A tyrosine in a loop was the most distinctive residue of this site, offering a broad aromatic ring near a proline, two methionines and a helix bearing isoleucine and arginine. The target was the response regulatory protein Rrp-1 from an unclassified Marinomonas, possibly a single domain of it, and the binder was a helical minibinder of 67 residues.

Target sequence: MKNNQKVLIIDDDKNSLQILGNFLRDEFEISCAQTGIQGIRKAELYQPDLILLDLLMPYMSGLDTLSQLKKISATKHIPILILYSDTYRKEAYLAIEKGAYDCIRKPFDYLVIETRVKNALNPPAKFNIEESKITIP

Starting binder sequence: NEEIFNELLELLEEEEFEEFVDKYLENADKLSEEALDYLIDAFDREIEEYERRYGPEAREEARRRRR

In silico complex, binder last:
């Protein structure tokens, strides 16, 4: 279907990009970036519906990349899922405080990635939605 | 701005990749779309060449530095 949602994957590890792409390309339009600044640029130009962002990258970390994406008007609305290793758990929690939608611990399998991506793209309606009661603010 | 563009290229030549990122982000709004695309492409190529010269441990060391 040509209306597939777009996912940008930012990770410097080519094997990780291939694995994640293989998990998702049947359902989503995939774009990849191997550095934080390339990822930011592609997010601005490509306008993905969701970003998978690895925390541990050379030269520009995932946290710095997240911070920049949340500052830029064109990209700050895009849900960002953080991929992290257990060694960097504290940084993953900090990413949530900085506006990441979710964090996914490595290693992961297809089902975990697919479920988290789909949840972020189609979040369930809140049971107690204060914003919908005052959507005319 | 041509001066900012040339300073960024000089940082790549000097293999100051983290400083390049900082200066790029600080000045991106002052550069044309063409300049931004060129600089990112140059950055990617210079990192690839650097890692070819110094081996895979260069990439791992840069990851450990965390920014």

All structures and binding outcomes described here came from computation, and none was measured.

At the start, binder helix 2 lay against the target's I37, Y59, M60 and Q68. Helix 3 ran along the target's T35, I37, Q38 and R41 and also reached Y59, while helix 4 met its D12 and the loop from L56 to Y59. Each design made replacements in the binder and was compared with the parent sequence, the best one found up to that point.

## Design 1: F17M/I47G

The F17M/I47G variant was predicted to bind the target worse. In helix 2, methionine still rested on the target's Y59, but glycine in helix 3 all but lost the contact isoleucine had made with that ring. The binder's E51 also lost its hydrogen bond to it. Glycine removes nonpolar surface and tends to destabilize helices, making it a plausible culprit, though neither replacement was tested alone.

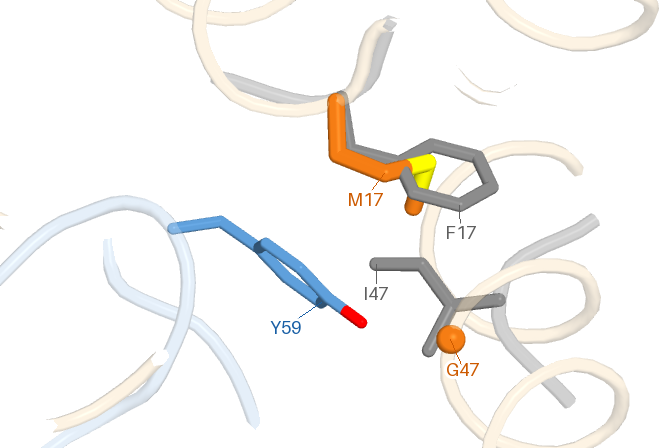
F17M/I47G beside the target's Y59, with old side chains in gray, new ones in orange and target residues in blue. In every panel, a dashed line is a polar contact in that particular model; a bond that most other predictions lack is treated as absent in the text.

## Design 2: F17Y/R63K

The F17Y/R63K variant was modelled as a stronger binder than the parent sequence. Tyrosine kept an aromatic ring against the target's Y59. In helix 4, lysine preserved arginine's salt bridge to the target's D12 and its packing along L56, M57 and P58.

The differences lay elsewhere: the binder's V21 reached target Y59, its D44 hydrogen-bonded to target T35, and its E48 paired with target K14, while its E51 let go of Y59. A small adjustment in fit may explain the gain, which belonged to the pair. Both replacements were carried forward.

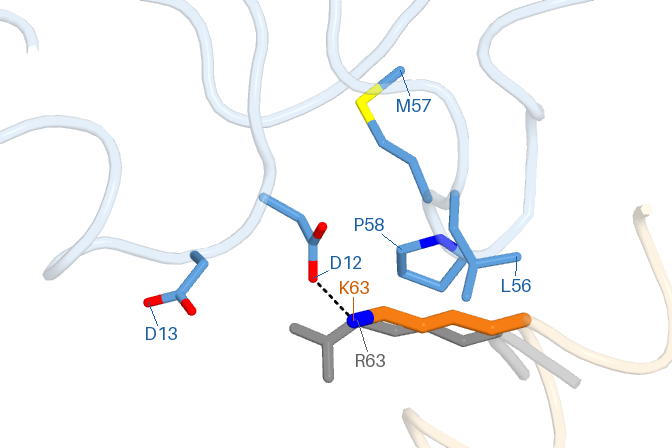
R63K with the target's D12, D13, L56, M57 and P58.

## Design 3: I40F/I47F

Carrying I40F/I47F, the binder was expected to attach far less firmly, and it could not be placed reliably on the target. In the parent sequence, the binder's I40 fitted against the target's I37, Q38 and R41, and its I47 against the target's Y59. Rigid rings at these helix 3 positions may have been too bulky, although either one could have been responsible.

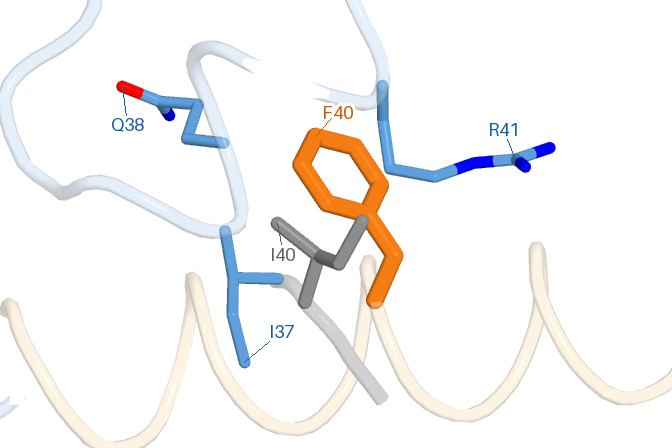
I40F with the target's I37, Q38 and R41.

## Design 4: V21F

Predicted affinity following V21F fell sharply relative to the parent sequence. The valine, in helix 2, had nestled among the target's I37, Y59 and M60, whereas the variant had no dependable bound arrangement. Phenylalanine is also hydrophobic, so the likely problem was size: a space that suited valine could not readily take a ring.

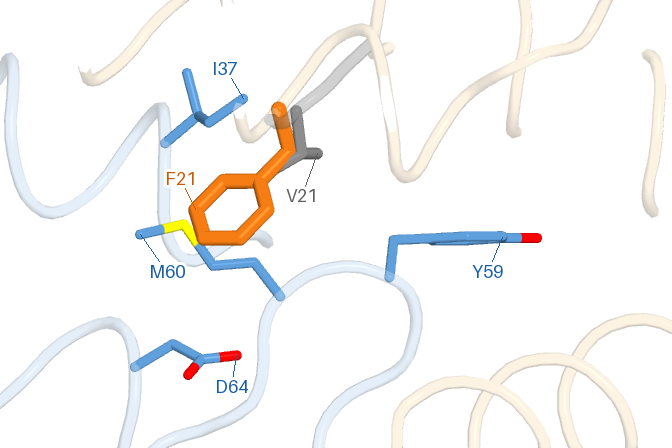
V21F with the target's I37, Y59, M60 and D64.

## Design 5: Y17I/L25M

The Y17I/L25M variant was computed to bind about as well as the parent sequence. Isoleucine still touched the target's Y59, suggesting that binder position 17 did not strictly need a ring. Further along helix 2, methionine kept leucine's contacts with the target's M60 and Q68 and added its I40. The binder's E51 regained its hydrogen bond to target Y59, but its V21 and F43 slipped off that ring. Gains and losses seemed to balance, and neither replacement was kept.

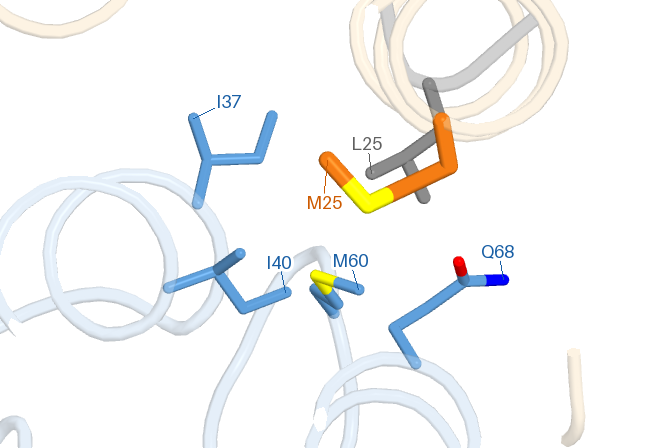
L25M with the target's I37, I40, M60 and Q68.

## Design 6: E33D/K63Y

Built from the parent sequence, the E33D/K63Y variant was predicted to be the weaker binder. The shorter aspartate in helix 3 maintained the salt bridge to the target's R41. Tyrosine at binder position 63, however, found no lasting contact, where lysine had paired with the target's D12 and lain along L56, M57 and P58. Losing that positive charge was the likelier cause, though the replacements were not separated.

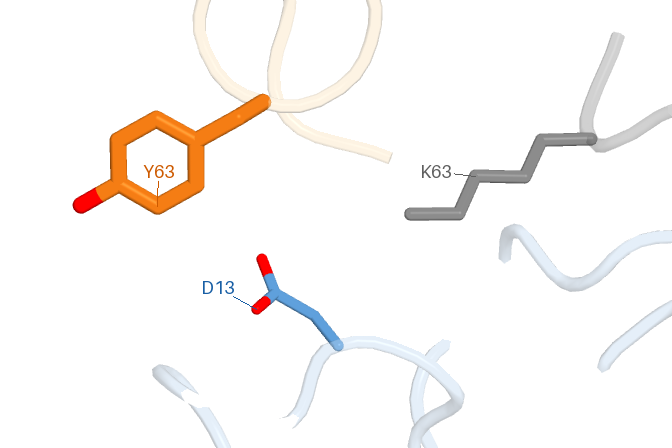
K63Y near the target's D13, with the old binder laid onto the new pose.

## Design 7: L36F

With L36F, the binder was modelled as attaching much less firmly. Leucine in helix 3 had leaned on the target's R41, whose side chain offers a nonpolar stretch beneath its charged tip. Phenylalanine made no persistent target contact, and the hydrogen bond from binder D44 to target T35 disappeared too. The ring may have disturbed how the helix sat.

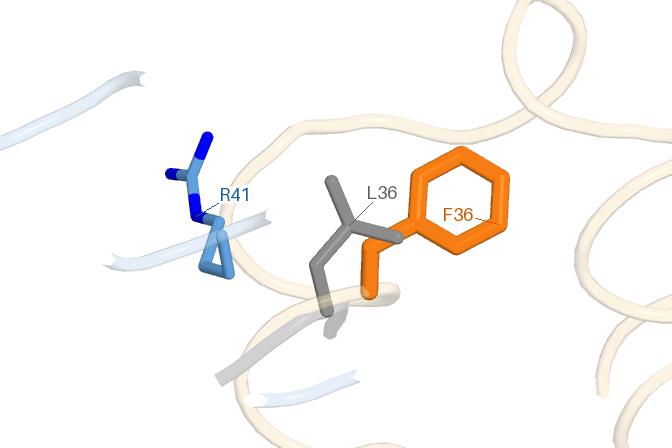
L36F beside the target's R41.

## Design 8: A62W

Computed affinity following A62W dropped steeply against the parent sequence. Like alanine, tryptophan in helix 4 lay against the target's P58 and Y59, and it even added a hydrogen bond to Y59. These contacts did not explain the loss, and they showed that an extra interaction need not mean a better design.

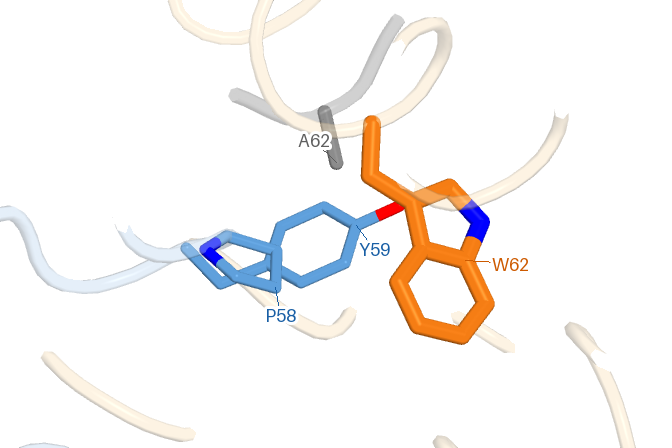
A62W with the target's P58 and Y59.

## Design 9: D44M

The D44M variant was predicted to bind the target better. Aspartate in helix 3 had hydrogen-bonded to the target's T35 and Q38, and methionine packed against the same residues instead. The improvement came despite loss of the salt bridge between binder E48 and target K14.

Polar residues also present carbon surfaces, and covering them with a flexible nonpolar chain probably cost less than stripping water from a carboxylate. M44 joined the parent sequence.

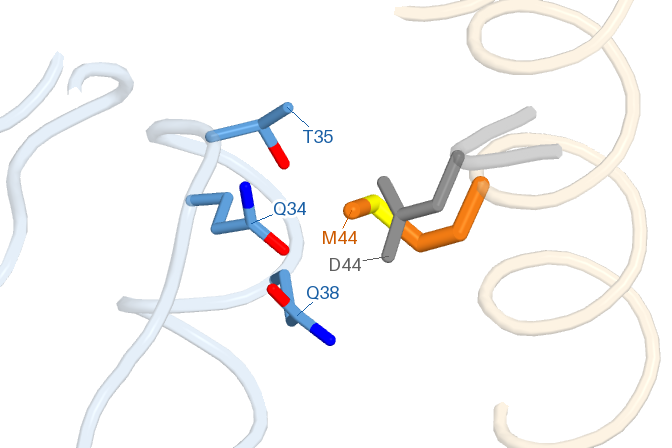
D44M with the target's Q34, T35 and Q38.

## Design 10: E18K/L25N

The E18K/L25N variant was expected to be a far weaker binder than the parent sequence, and no trustworthy complex emerged. In helix 2, E18 had lain against the target's Y59, and L25 against its M60 and Q68. Asparagine put a short polar group where leucine had covered methionine, while lysine reversed a charge. Either change, or both, could have undone the interface.

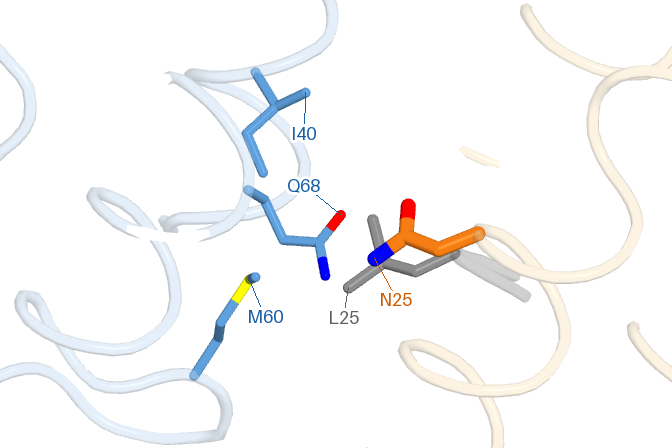
L25N with the target's I40, M60 and Q68, the variant laid onto the earlier design's pose.

## Design 11: Y24Q/R67A

Carrying Y24Q/R67A, the binder was predicted to hold the target far less firmly, with its position left uncertain. Y24 in helix 2 had covered the target's I37, whereas the terminal R67 had only grazed the target's D64. Removing an aromatic surface from a hydrophobic contact therefore seemed the more probable cause, though this remained an inference.

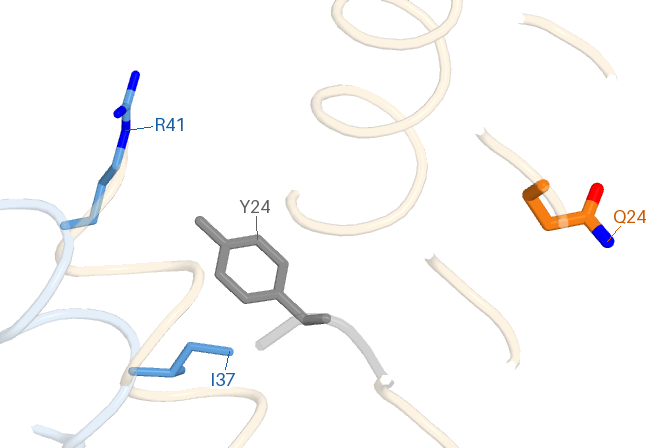
Y24Q with the target's I37 and R41, the variant laid onto the earlier design's pose.

## Design 12: I40V

Modelled affinity following I40V stayed near that of the parent sequence. Valine, a carbon shorter, still met the target's Q38 and R41 but no longer reached its I37, and the binder's V21 also drew away from I37. This position evidently tolerated slight trimming without profiting from it, so isoleucine stayed.

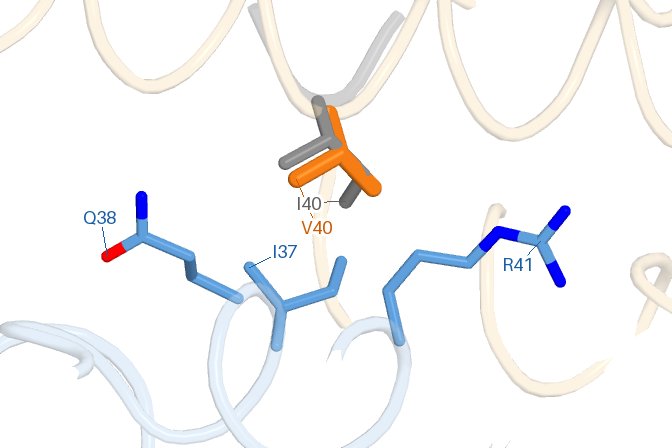
I40V with the target's I37, Q38 and R41.

## Design 13: M44L/R67K

The M44L/R67K variant was predicted to bind about as well as the parent sequence. Leucine kept the target's T35 and traded Q38 for Q34, while lysine, like arginine, only brushed the target. Binder E48 again paired with target K14 and binder R66 engaged target Y59, but binder V21 lost target I37. The result was consistent with position 44 accepting more than one nonpolar side chain. Neither replacement was adopted.

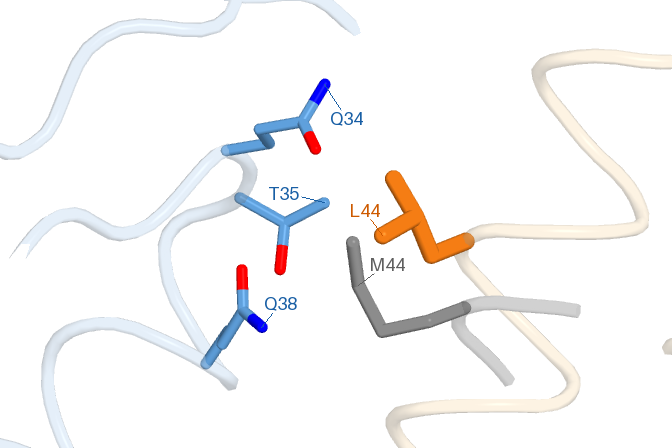
M44L with the target's Q34, T35 and Q38.

## Design 14: V21G/A62Q

Compared with the parent sequence, the V21G/A62Q variant was computed to be the weaker binder. Glycine scarcely reached the target's I37 and M60, which valine had packed against, while glutamine retained alanine's contacts with the target's P58 and Y59. A gap at binder position 21, perhaps with a less stable helix, was a reasonable explanation, but a cost from glutamine could not be excluded.

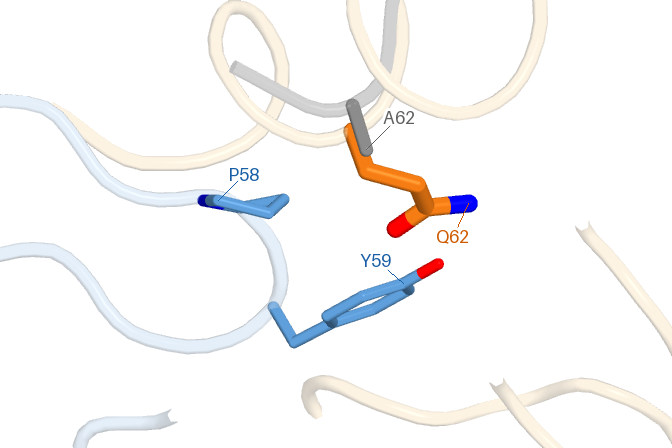
A62Q with the target's P58 and Y59.

## Design 15: E18F/R67Q

With E18F/R67Q, the binder was expected to attach more firmly. Phenylalanine took over glutamate's contact with the target's Y59, exchanging a charged group for a ring well suited to an aromatic neighbor. At the binder's end, glutamine settled against the target's L56, where arginine had merely skimmed its D64. Both changes plausibly improved packing, and neither could be credited alone. Both entered the parent sequence.

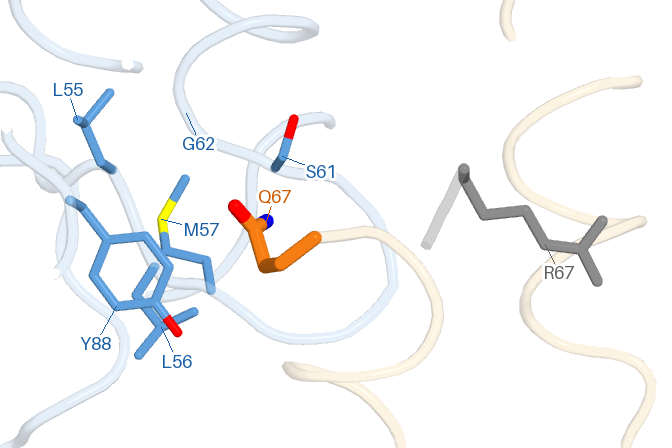
R67Q with the target's L55, L56, M57, S61, G62 and Y88, the old binder laid onto the new pose.

## Design 16: A62W

Predicted affinity following A62W, now in the updated parent sequence, was roughly maintained. Tryptophan again lay on the target's P58 and Y59. The binder's R59 lost its hydrogen bond to the backbone of target D12, and the binder's E60 came close to that same acidic residue.

This replacement had been very costly in design 8, before M44, F18 and Q67 were present. Its effect therefore appeared to depend on the surrounding sequence, but it helped in neither setting, and alanine remained.

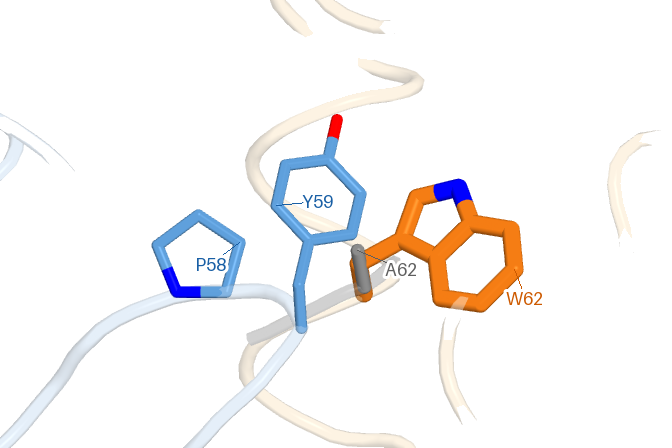
A62W in the updated binder, with the target's P58 and Y59.

## Design 17: Y17K/F18Q

The Y17K/F18Q variant was modelled as binding far worse, and it yielded no convincing complex. Both binder rings had rested on the target's Y59. Earlier designs had docked with isoleucine at 17 or glutamate at 18, so neither ring was indispensable. Making both positions polar together may have removed too much nonpolar surface, or lysine itself may have been unsuitable.

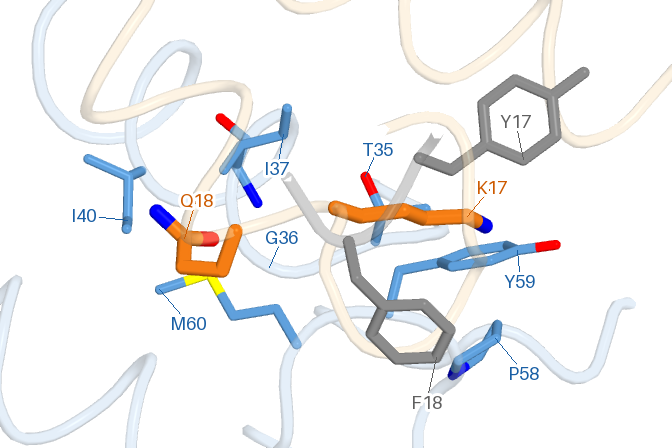
Y17K/F18Q with the target's T35, G36, I37, I40, P58, Y59 and M60, the variant laid onto the earlier design's pose.

## Design 18: V21I/F43K

The V21I/F43K variant was predicted to be much weaker than the parent sequence, with no well-defined placement on the target. In helix 3, F43 had spanned the target's T35, I37 and Y59, so lysine brought a charge into a largely nonpolar patch. That seemed the more disruptive change, although isoleucine could also have crowded the space valine filled beside the target's I37 and M60.

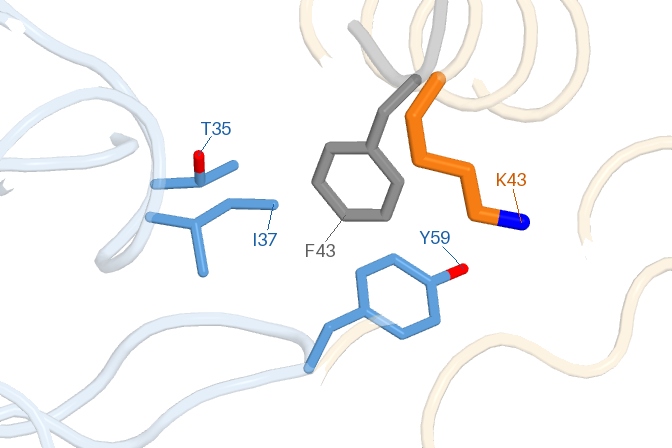
F43K with the target's T35, I37 and Y59, the variant laid onto the earlier design's pose.

## Design 19: K63Y/Q67R

Carrying K63Y/Q67R, the binder was computed to attach less firmly. This time tyrosine packed along the target's L56, M57 and P58 and hydrogen-bonded to D12, but it could not replace lysine's salt bridge. Arginine gave up glutamine's contact with target L56. Binder R59 also lost its hold on target P58 and the D12 backbone, while binder R66 paired with target D64. As in design 6, the lost charge at 63 was a suspect, but its effect was not isolated.

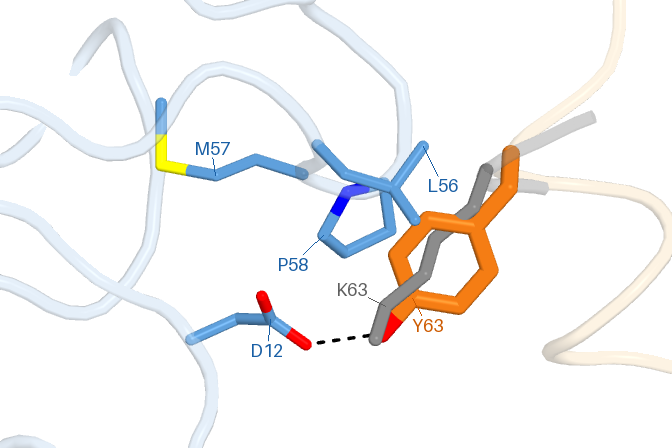
K63Y with the target's D12, L56, M57 and P58.

## What the predictions favored

The best sequence overall was design 15, carrying F17Y/E18F/D44M/R63K/R67Q. It was predicted to bind far better than the starting binder, with a confidently modelled interface.

Final binder sequence: NEEIFNELLELLEEEEYFEFVDKYLENADKLSEEALDYLIDAFMREIEEYERRYGPEAREEAKRRRQ

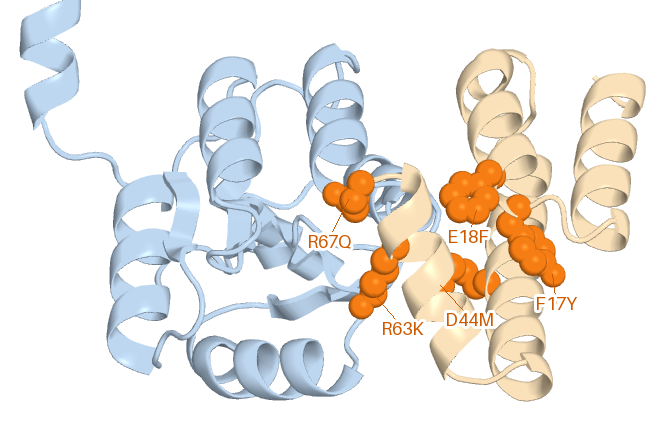
The whole final complex, with the target in pale blue, the binder in pale orange and side chains that differ from the start as orange spheres.

The predictions favored close nonpolar cover over the target's I37, Y59 and M60. Binder Y17, F18, F43, I47 and A62 surrounded Y59, while F20, V21, Y24, L25, I40 and F43 enclosed I37, with V21 and L25 also meeting M60. Position 21 did best with a compact valine, and position 40 accepted isoleucine or valine. Against the target's T35 and Q38, position 44 did better with methionine than with aspartate, and leucine appeared acceptable.

Complementary charges flanked this core. Binder E33 and D37 faced the target's R41, with L36 lying along it, and binder R59 and K63 faced the target's D12. A neutral Q67 against the target's L56 accompanied the best result.

The predictions argued against phenylalanine at binder positions 21 and 36 and found no benefit in tryptophan at 62. With less certainty, since these replacements came in pairs, they also discouraged phenylalanine at 40 and 47, glycine at 21 or 47, polar side chains at 24, 25 or 43 or at both 17 and 18, and loss of the positive charge at 63.